Researcher: The target is the anti-sigma F factor antagonist from an unclassified member of the Bacillota.

Target sequence: MPKACFLKEDALQERTFRLDATSSANASGGDKLKVQTRKVGASLVVRLSGELDLATAEIFRRTVDAQLAKDGCSNLILVLKNVTFIDSSGIGAILGRYRLIRERQGRVIATGLRPAVRRVLEMSGVLRVVETAETEQQALESL

Starting nanobody, numbered sequentially along the chain: QVQLQESGGGLVQPGGSLRLSCAASGTPLSLLAMGWYRQAPGKERELVASIFIAGFTEYAESVEGRFTISRDNVKNTLYLQMNSLKPEDTAMYYCRDYVYDSWGQGTQVTVSS

Modeller: All the structures and outcomes here are model-based predictions, and none has been tested by experiment.

Researcher: Imagine the starting nanobody with Thr57Val and Arg96Ser. How would its affinity compare?

Modeller: Its predicted affinity is lower. The substitutions remove a hydroxyl from CDR2 and a positive charge from CDR3. Neither this variant nor the starting design settles into a reliable pose, so contacts cannot explain the loss.

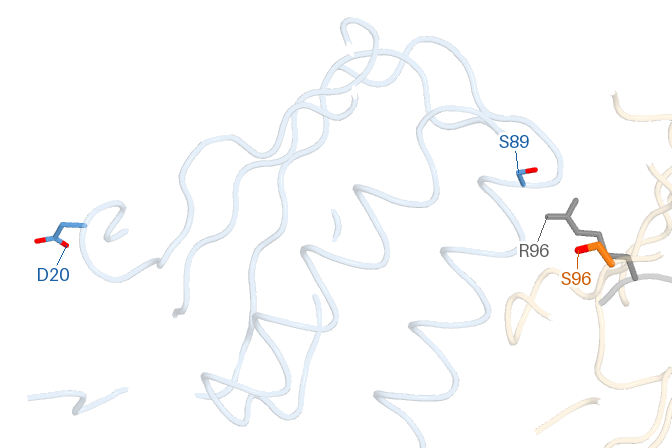
Arg96Ser near target Asp20 and Ser89, with the old side chain gray, the new one orange and target residues blue. Dashes in these pictures mark polar contacts in a single prediction; the text counts only contacts that most of the models share.

Researcher: Suppose Thr27Ala and Phe52Ser were introduced instead. What would happen to binding?

Modeller: It is predicted to weaken. CDR1 loses a small polar group and CDR2 an aromatic ring, but the pose is still too uncertain to blame either. The starting design stays.

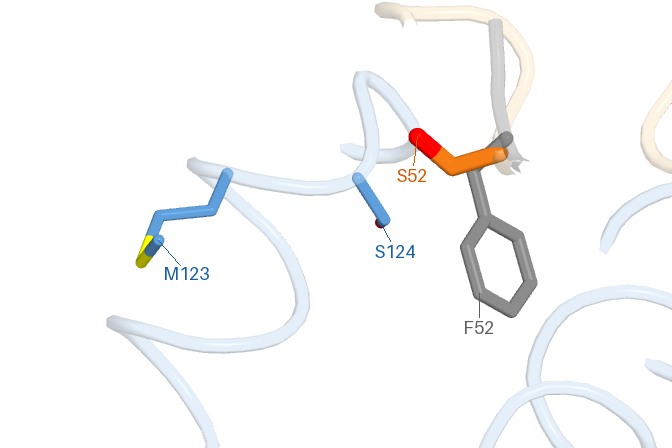
Phe52Ser near target Met123 and Ser124, with the old binder laid onto the new pose.

Researcher: A colleague thinks Ala33Val binds more poorly than the starting design. Is that true?

Modeller: No, it is predicted to bind more strongly, and it becomes the best design so far. There is now a credible pose, in which Val33 of CDR1 brushes the target's Ser88, Ile91 and Leu95. Two extra methyl groups may help it sit against this partly hydrophobic helix, though the contact is light.

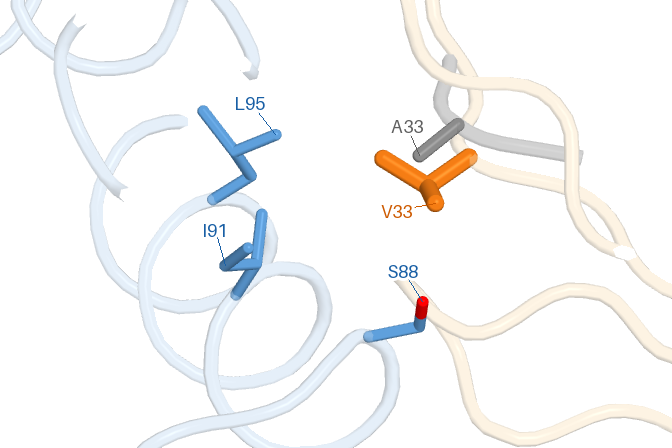
Ala33Val with target Ser88, Ile91 and Leu95.

Researcher: Could you check whether adding Ala54Ser gives the target a stronger partner?

Modeller: Yes, a far stronger one in the prediction, so Ser54 is carried forward with Val33. In CDR2, Ala54 only grazes the target's Met123, Ser124, Gly125 and Arg128. With serine the pose shifts, and the residue hydrogen bonds to the backbone of target Met123, packs against Ser124 and makes a backbone-to-backbone hydrogen bond with it. A target helix ends here, and helix ends typically offer free carbonyls, which probably explains why a small hydroxyl suits the spot.

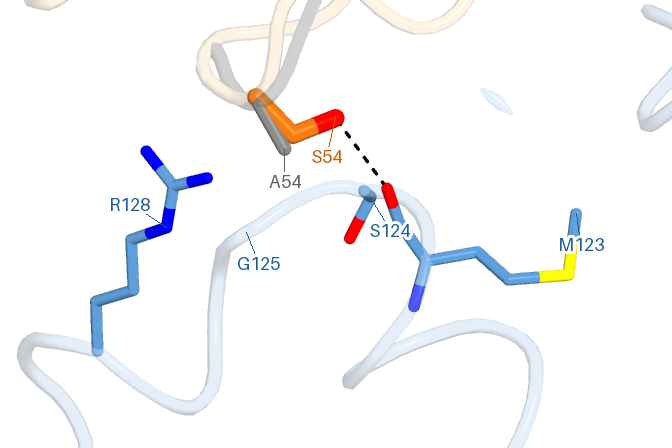
Ala54Ser with target Met123, Ser124, Gly125 and Arg128, the old binder laid onto the new pose.

Researcher: Characterise the outcome of Ser54Ala together with Tyr98Trp.

Modeller: Predicted binding is severely impaired, and the pose is no longer reliable. The binder gives up the serine that bonds to target Met123 and Ser124, while Tyr98 of CDR3, which rests against target Ser88 and Ser89, becomes bulkier. Undoing Ala54Ser probably costs a good deal, but the tryptophan's share is unknown.

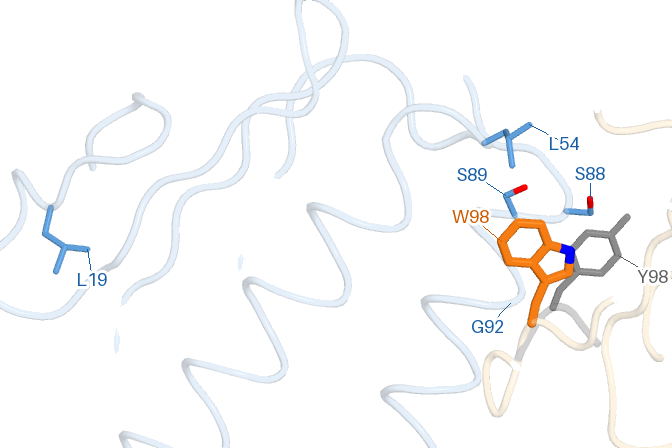
Tyr98Trp with target Leu19, Leu54, Ser88, Ser89 and Gly92.

Researcher: Imagine a version that differs from the best design so far only by Asp101Glu. How would it compare?

Modeller: Its predicted affinity is roughly unchanged, so Asp101 stays. This CDR3 aspartate packs against the target's Arg61 and forms a salt bridge with it, while lying near the target's like-charged Glu58. In a shifted pose, the longer glutamate keeps both Arg61 contacts and escapes that neighbour, with no evident benefit.

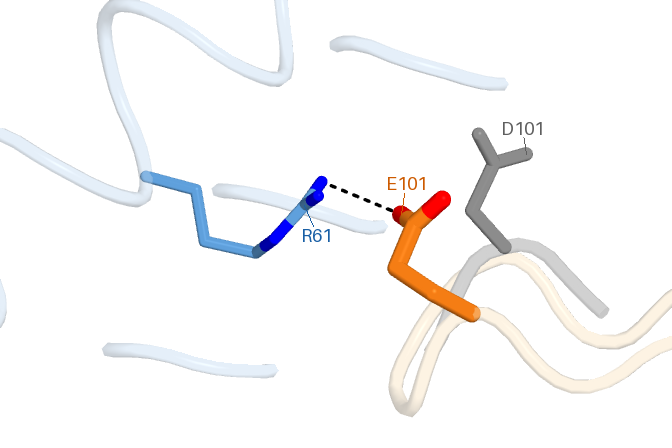
Asp101Glu with target Arg61.

Researcher: Suppose Ser54Ala were combined with Tyr98Phe. What would happen?

Modeller: Binding would probably weaken a great deal. Phe98 rests on target Ser88 and Ser89 just as tyrosine does, but the pose moves and Ala54 loses the serine's hydrogen bonds, merely skimming the end of the target helix. That points to position 54, although this pair does not isolate it.

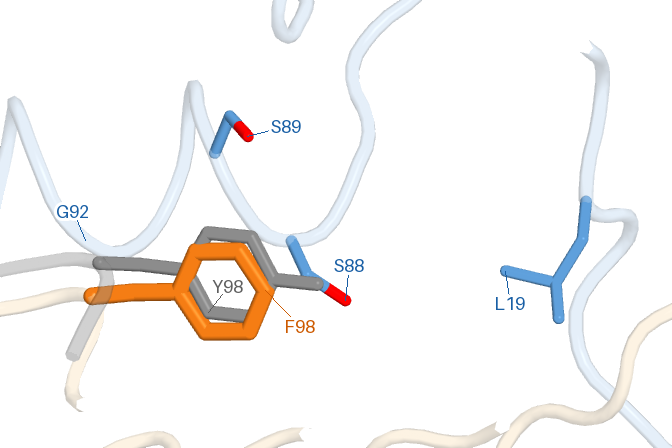
Tyr98Phe with target Leu19, Ser88, Ser89 and Gly92.

Researcher: Is my colleague right that Tyr98Arg binds more poorly than the best design so far?

Modeller: Yes, according to the prediction. Arginine hydrogen bonds to target Ser88 and Ser89, and the binder's Ser54 gains a bond to the backbone of target Ser124. However, of the two serines that tyrosine packs against, arginine packs only on Ser89. The new bonds may not repay the loss of a rigid ring and the cost of pulling a charge away from water.

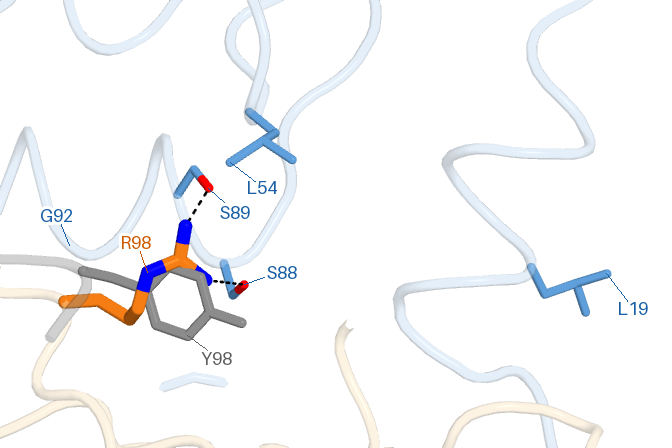
Tyr98Arg with target Leu19, Leu54, Ser88, Ser89 and Gly92.

Researcher: Could you check whether Phe56Tyr makes a stronger partner?

Modeller: No, the model gives an equivalent one, and Phe56 stays. Either ring at this CDR2 position lies against the target's Met123, a common pairing of aromatic and methionine side chains. The added hydroxyl finds no partner on the target.

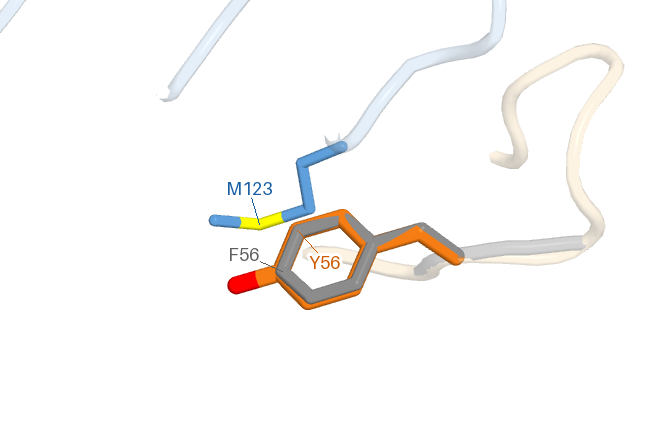
Phe56Tyr with target Met123, the old binder laid onto the new pose.

Researcher: Characterise the outcome of Phe52Tyr with Arg96Ser.

Modeller: Predicted binding is impaired. Phe52 packs against target Ser88 and Ser124; tyrosine keeps both, reaches Ile91 and hydrogen bonds to the Ser88 backbone. Arg96 lightly touches target Leu54 and Ser89, whereas serine makes no lasting contact. As the pose shifts, the binder's Val33 settles onto target Ser88 and Gly92, but its Leu31 comes off target Arg99. With these mixed changes, the pair alone cannot show which substitution hurts.

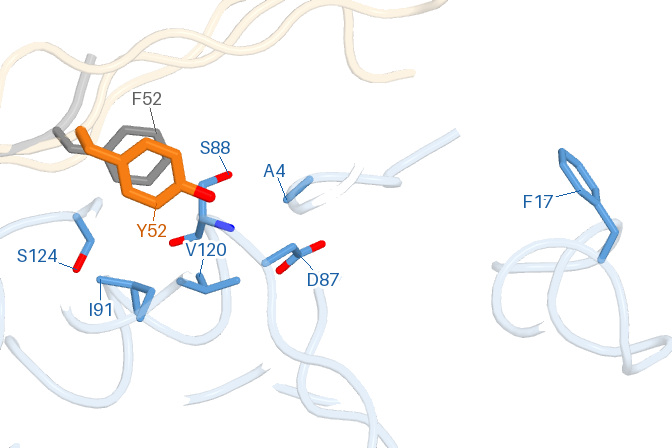
Phe52Tyr with target residues including Phe17, Ser88, Ile91 and Ser124.

Researcher: Imagine Phe52Tyr as the only difference. How would affinity compare?

Modeller: It is predicted to be comparable, so Phe52 stays. The pose shifts, tyrosine again adds Ile91 packing and the Ser88 backbone bond, and the binder's Ser54 gains a bond to the backbone of target Ser124. These may only offset the cost of burying a hydroxyl. The result also implicates Arg96Ser in the previous loss, at least alongside Tyr52, though the arginine's faint contacts do not explain why.

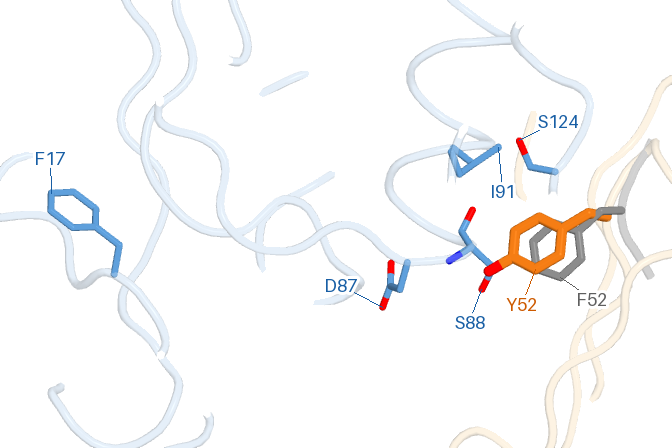
Phe52Tyr with target Phe17, Asp87, Ser88, Ile91 and Ser124.

Researcher: Suppose Ser54Tyr were introduced. What would happen?

Modeller: Binding is expected to weaken sharply. The hydrogen bonds to target Met123 and Ser124 disappear, and in the shifted pose the ring lies against Gly125 and Arg128. Tyrosine has a hydroxyl too, but presumably holds it too far out, and its bulk may keep CDR2 from approaching the target backbone.

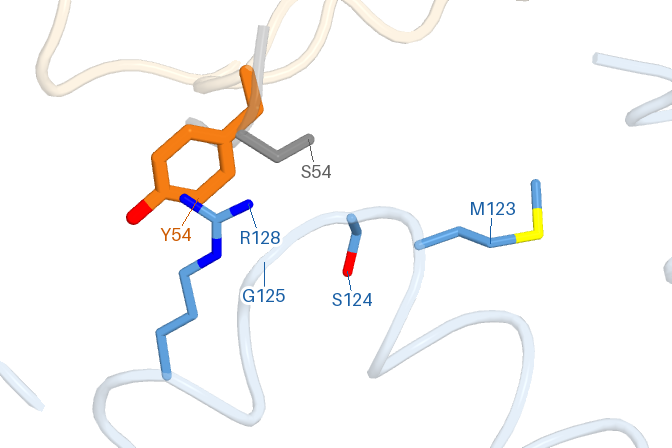
Ser54Tyr with target Met123, Ser124, Gly125 and Arg128.

Researcher: My colleague thinks Leu31Tyr binds more poorly than the best design so far. Is that so?

Modeller: No, predicted binding is comparable, and Leu31 stays. In CDR1, both leucine and tyrosine pack against the target's Arg99. Arginine's long side chain can accommodate an aliphatic or an aromatic neighbour, and here the ring seems to add nothing.

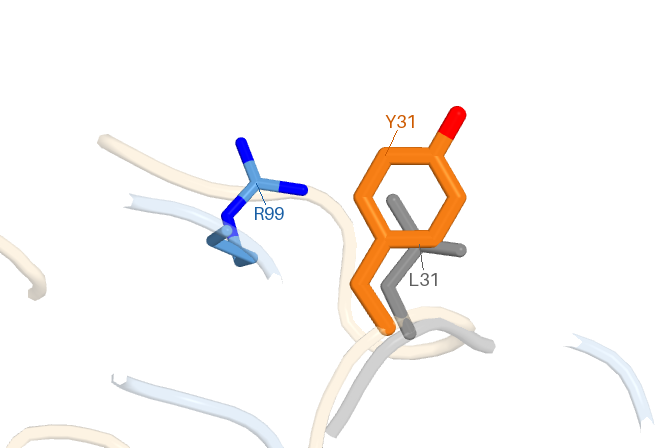
Leu31Tyr with target Arg99.

Researcher: Could you check whether Tyr98Ile makes a stronger partner?

Modeller: No, a far weaker one in the model. Isoleucine keeps the packing on target Ser88 and Ser89 and adds Gly92, but the pose shifts. The binder's Leu31 leaves target Arg99, and its Ser54 loses the backbone-to-backbone bond with target Ser124. A branched side chain may sit differently from a flat ring on this helix, disturbing the other loops.

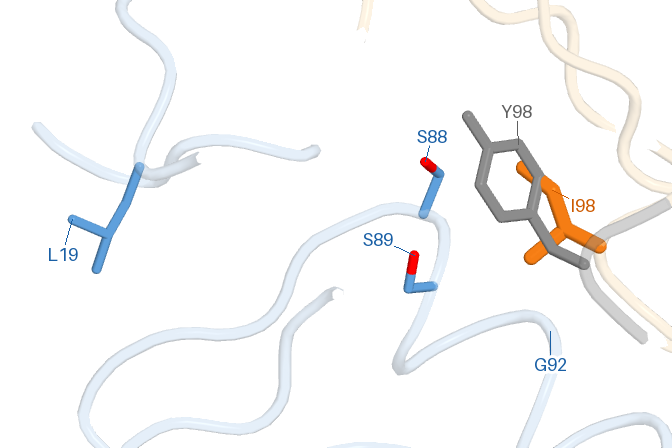
Tyr98Ile with target Leu19, Ser88, Ser89 and Gly92.

Researcher: Characterise the outcome of Leu31Ile.

Modeller: Predicted binding is essentially unchanged, so leucine remains. Isoleucine takes over the same packing against target Arg99. Together with the tyrosine variant, this suggests a contact that tolerates several shapes.

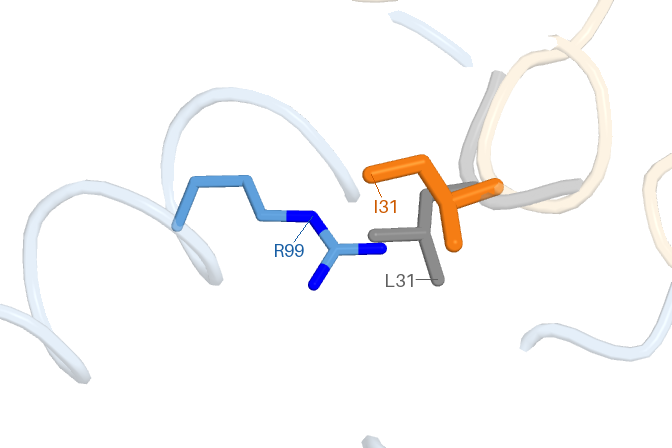
Leu31Ile with target Arg99.

Researcher: Imagine the best design so far with Phe56Trp and Tyr98Phe. How would its affinity compare?

Modeller: Its predicted affinity is higher, and both substitutions are carried forward. Where Phe56 packs only on target Met123, tryptophan also reaches Phe17 and Ser124. Phe98 preserves tyrosine's packing on target Ser88 and Ser89. The pose shifts, and the binder's Ser54 adds a hydrogen bond to the backbone of target Ser124. The larger ring covering more hydrophobic surface is a plausible cause, but neither substitution appears alone, so the gain belongs to the pair.

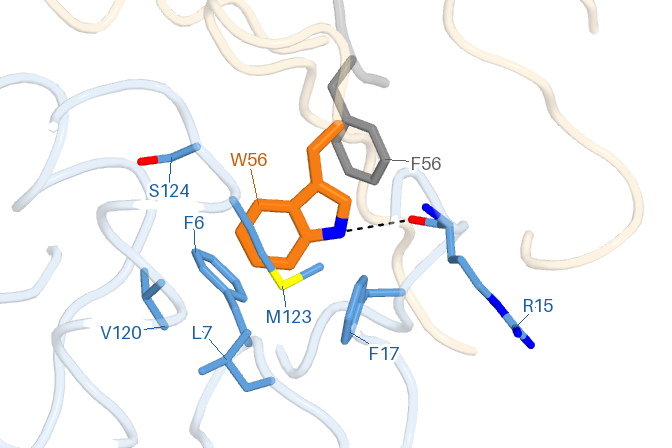
Phe56Trp with target residues including Phe17, Val120, Met123 and Ser124.

Researcher: Suppose Ile53Ser were introduced into that design. What would happen?

Modeller: Binding is predicted to weaken greatly. Ile53 in CDR2 packs against target Leu95 and Gly125 and makes a backbone-to-backbone hydrogen bond with Ser124. In the shifted pose, serine offers a hydrogen bond to the Ser124 backbone but loses those contacts. The isoleucine's hydrophobic bulk probably helps hold the loop in place.

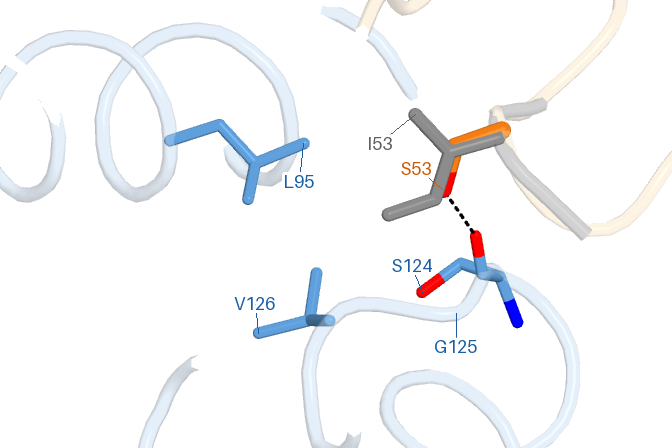
Ile53Ser with target Leu95, Ser124, Gly125 and Val126.

Researcher: Which design is best overall?

Modeller: The one carrying Ala33Val, Ala54Ser, Phe56Trp and Tyr98Phe. It has a confidently modelled interface and is predicted to bind far better than the start.

Final sequence: QVQLQESGGGLVQPGGSLRLSCAASGTPLSLLVMGWYRQAPGKERELVASIFISGWTEYAESVEGRFTISRDNVKNTLYLQMNSLKPEDTAMYYCRDFVYDSWGQGTQVTVSS

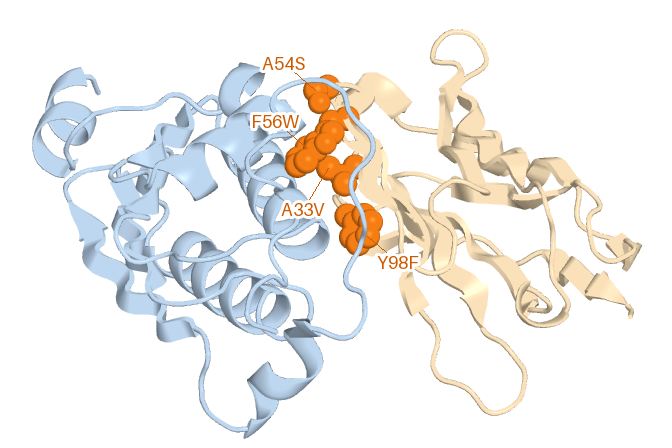
The final complex, with the target pale blue, the binder pale orange and side chains that differ from the start as orange spheres.

Researcher: What does this target want from a binder?

Modeller: The predictions favor a CDR2 fitted closely to target residues 123 to 125. That means a small hydrogen-bonding serine at binder position 54, a hydrophobic isoleucine at 53 against target Leu95, and aromatic rings at 52 and 56. They also favor valine over alanine at 33, and a flat ring at 98 against target Ser88 and Ser89, with the best result coming from Trp56 and Phe98 together.

Binder positions 31 and 101 tolerate the alternatives tried. In the final model, the binder's Ser50 also hydrogen bonds to target Ser88, its Glu61 forms a salt bridge with target Arg18, and its Leu47, Glu58 and Val99 add packing, though no variant probes these.

The predictions argue against alanine or tyrosine at binder position 54, serine at 53, arginine or isoleucine at 98, and probably serine at 96. They give little reason to add hydrogen bonds for their own sake, especially where those would displace good packing.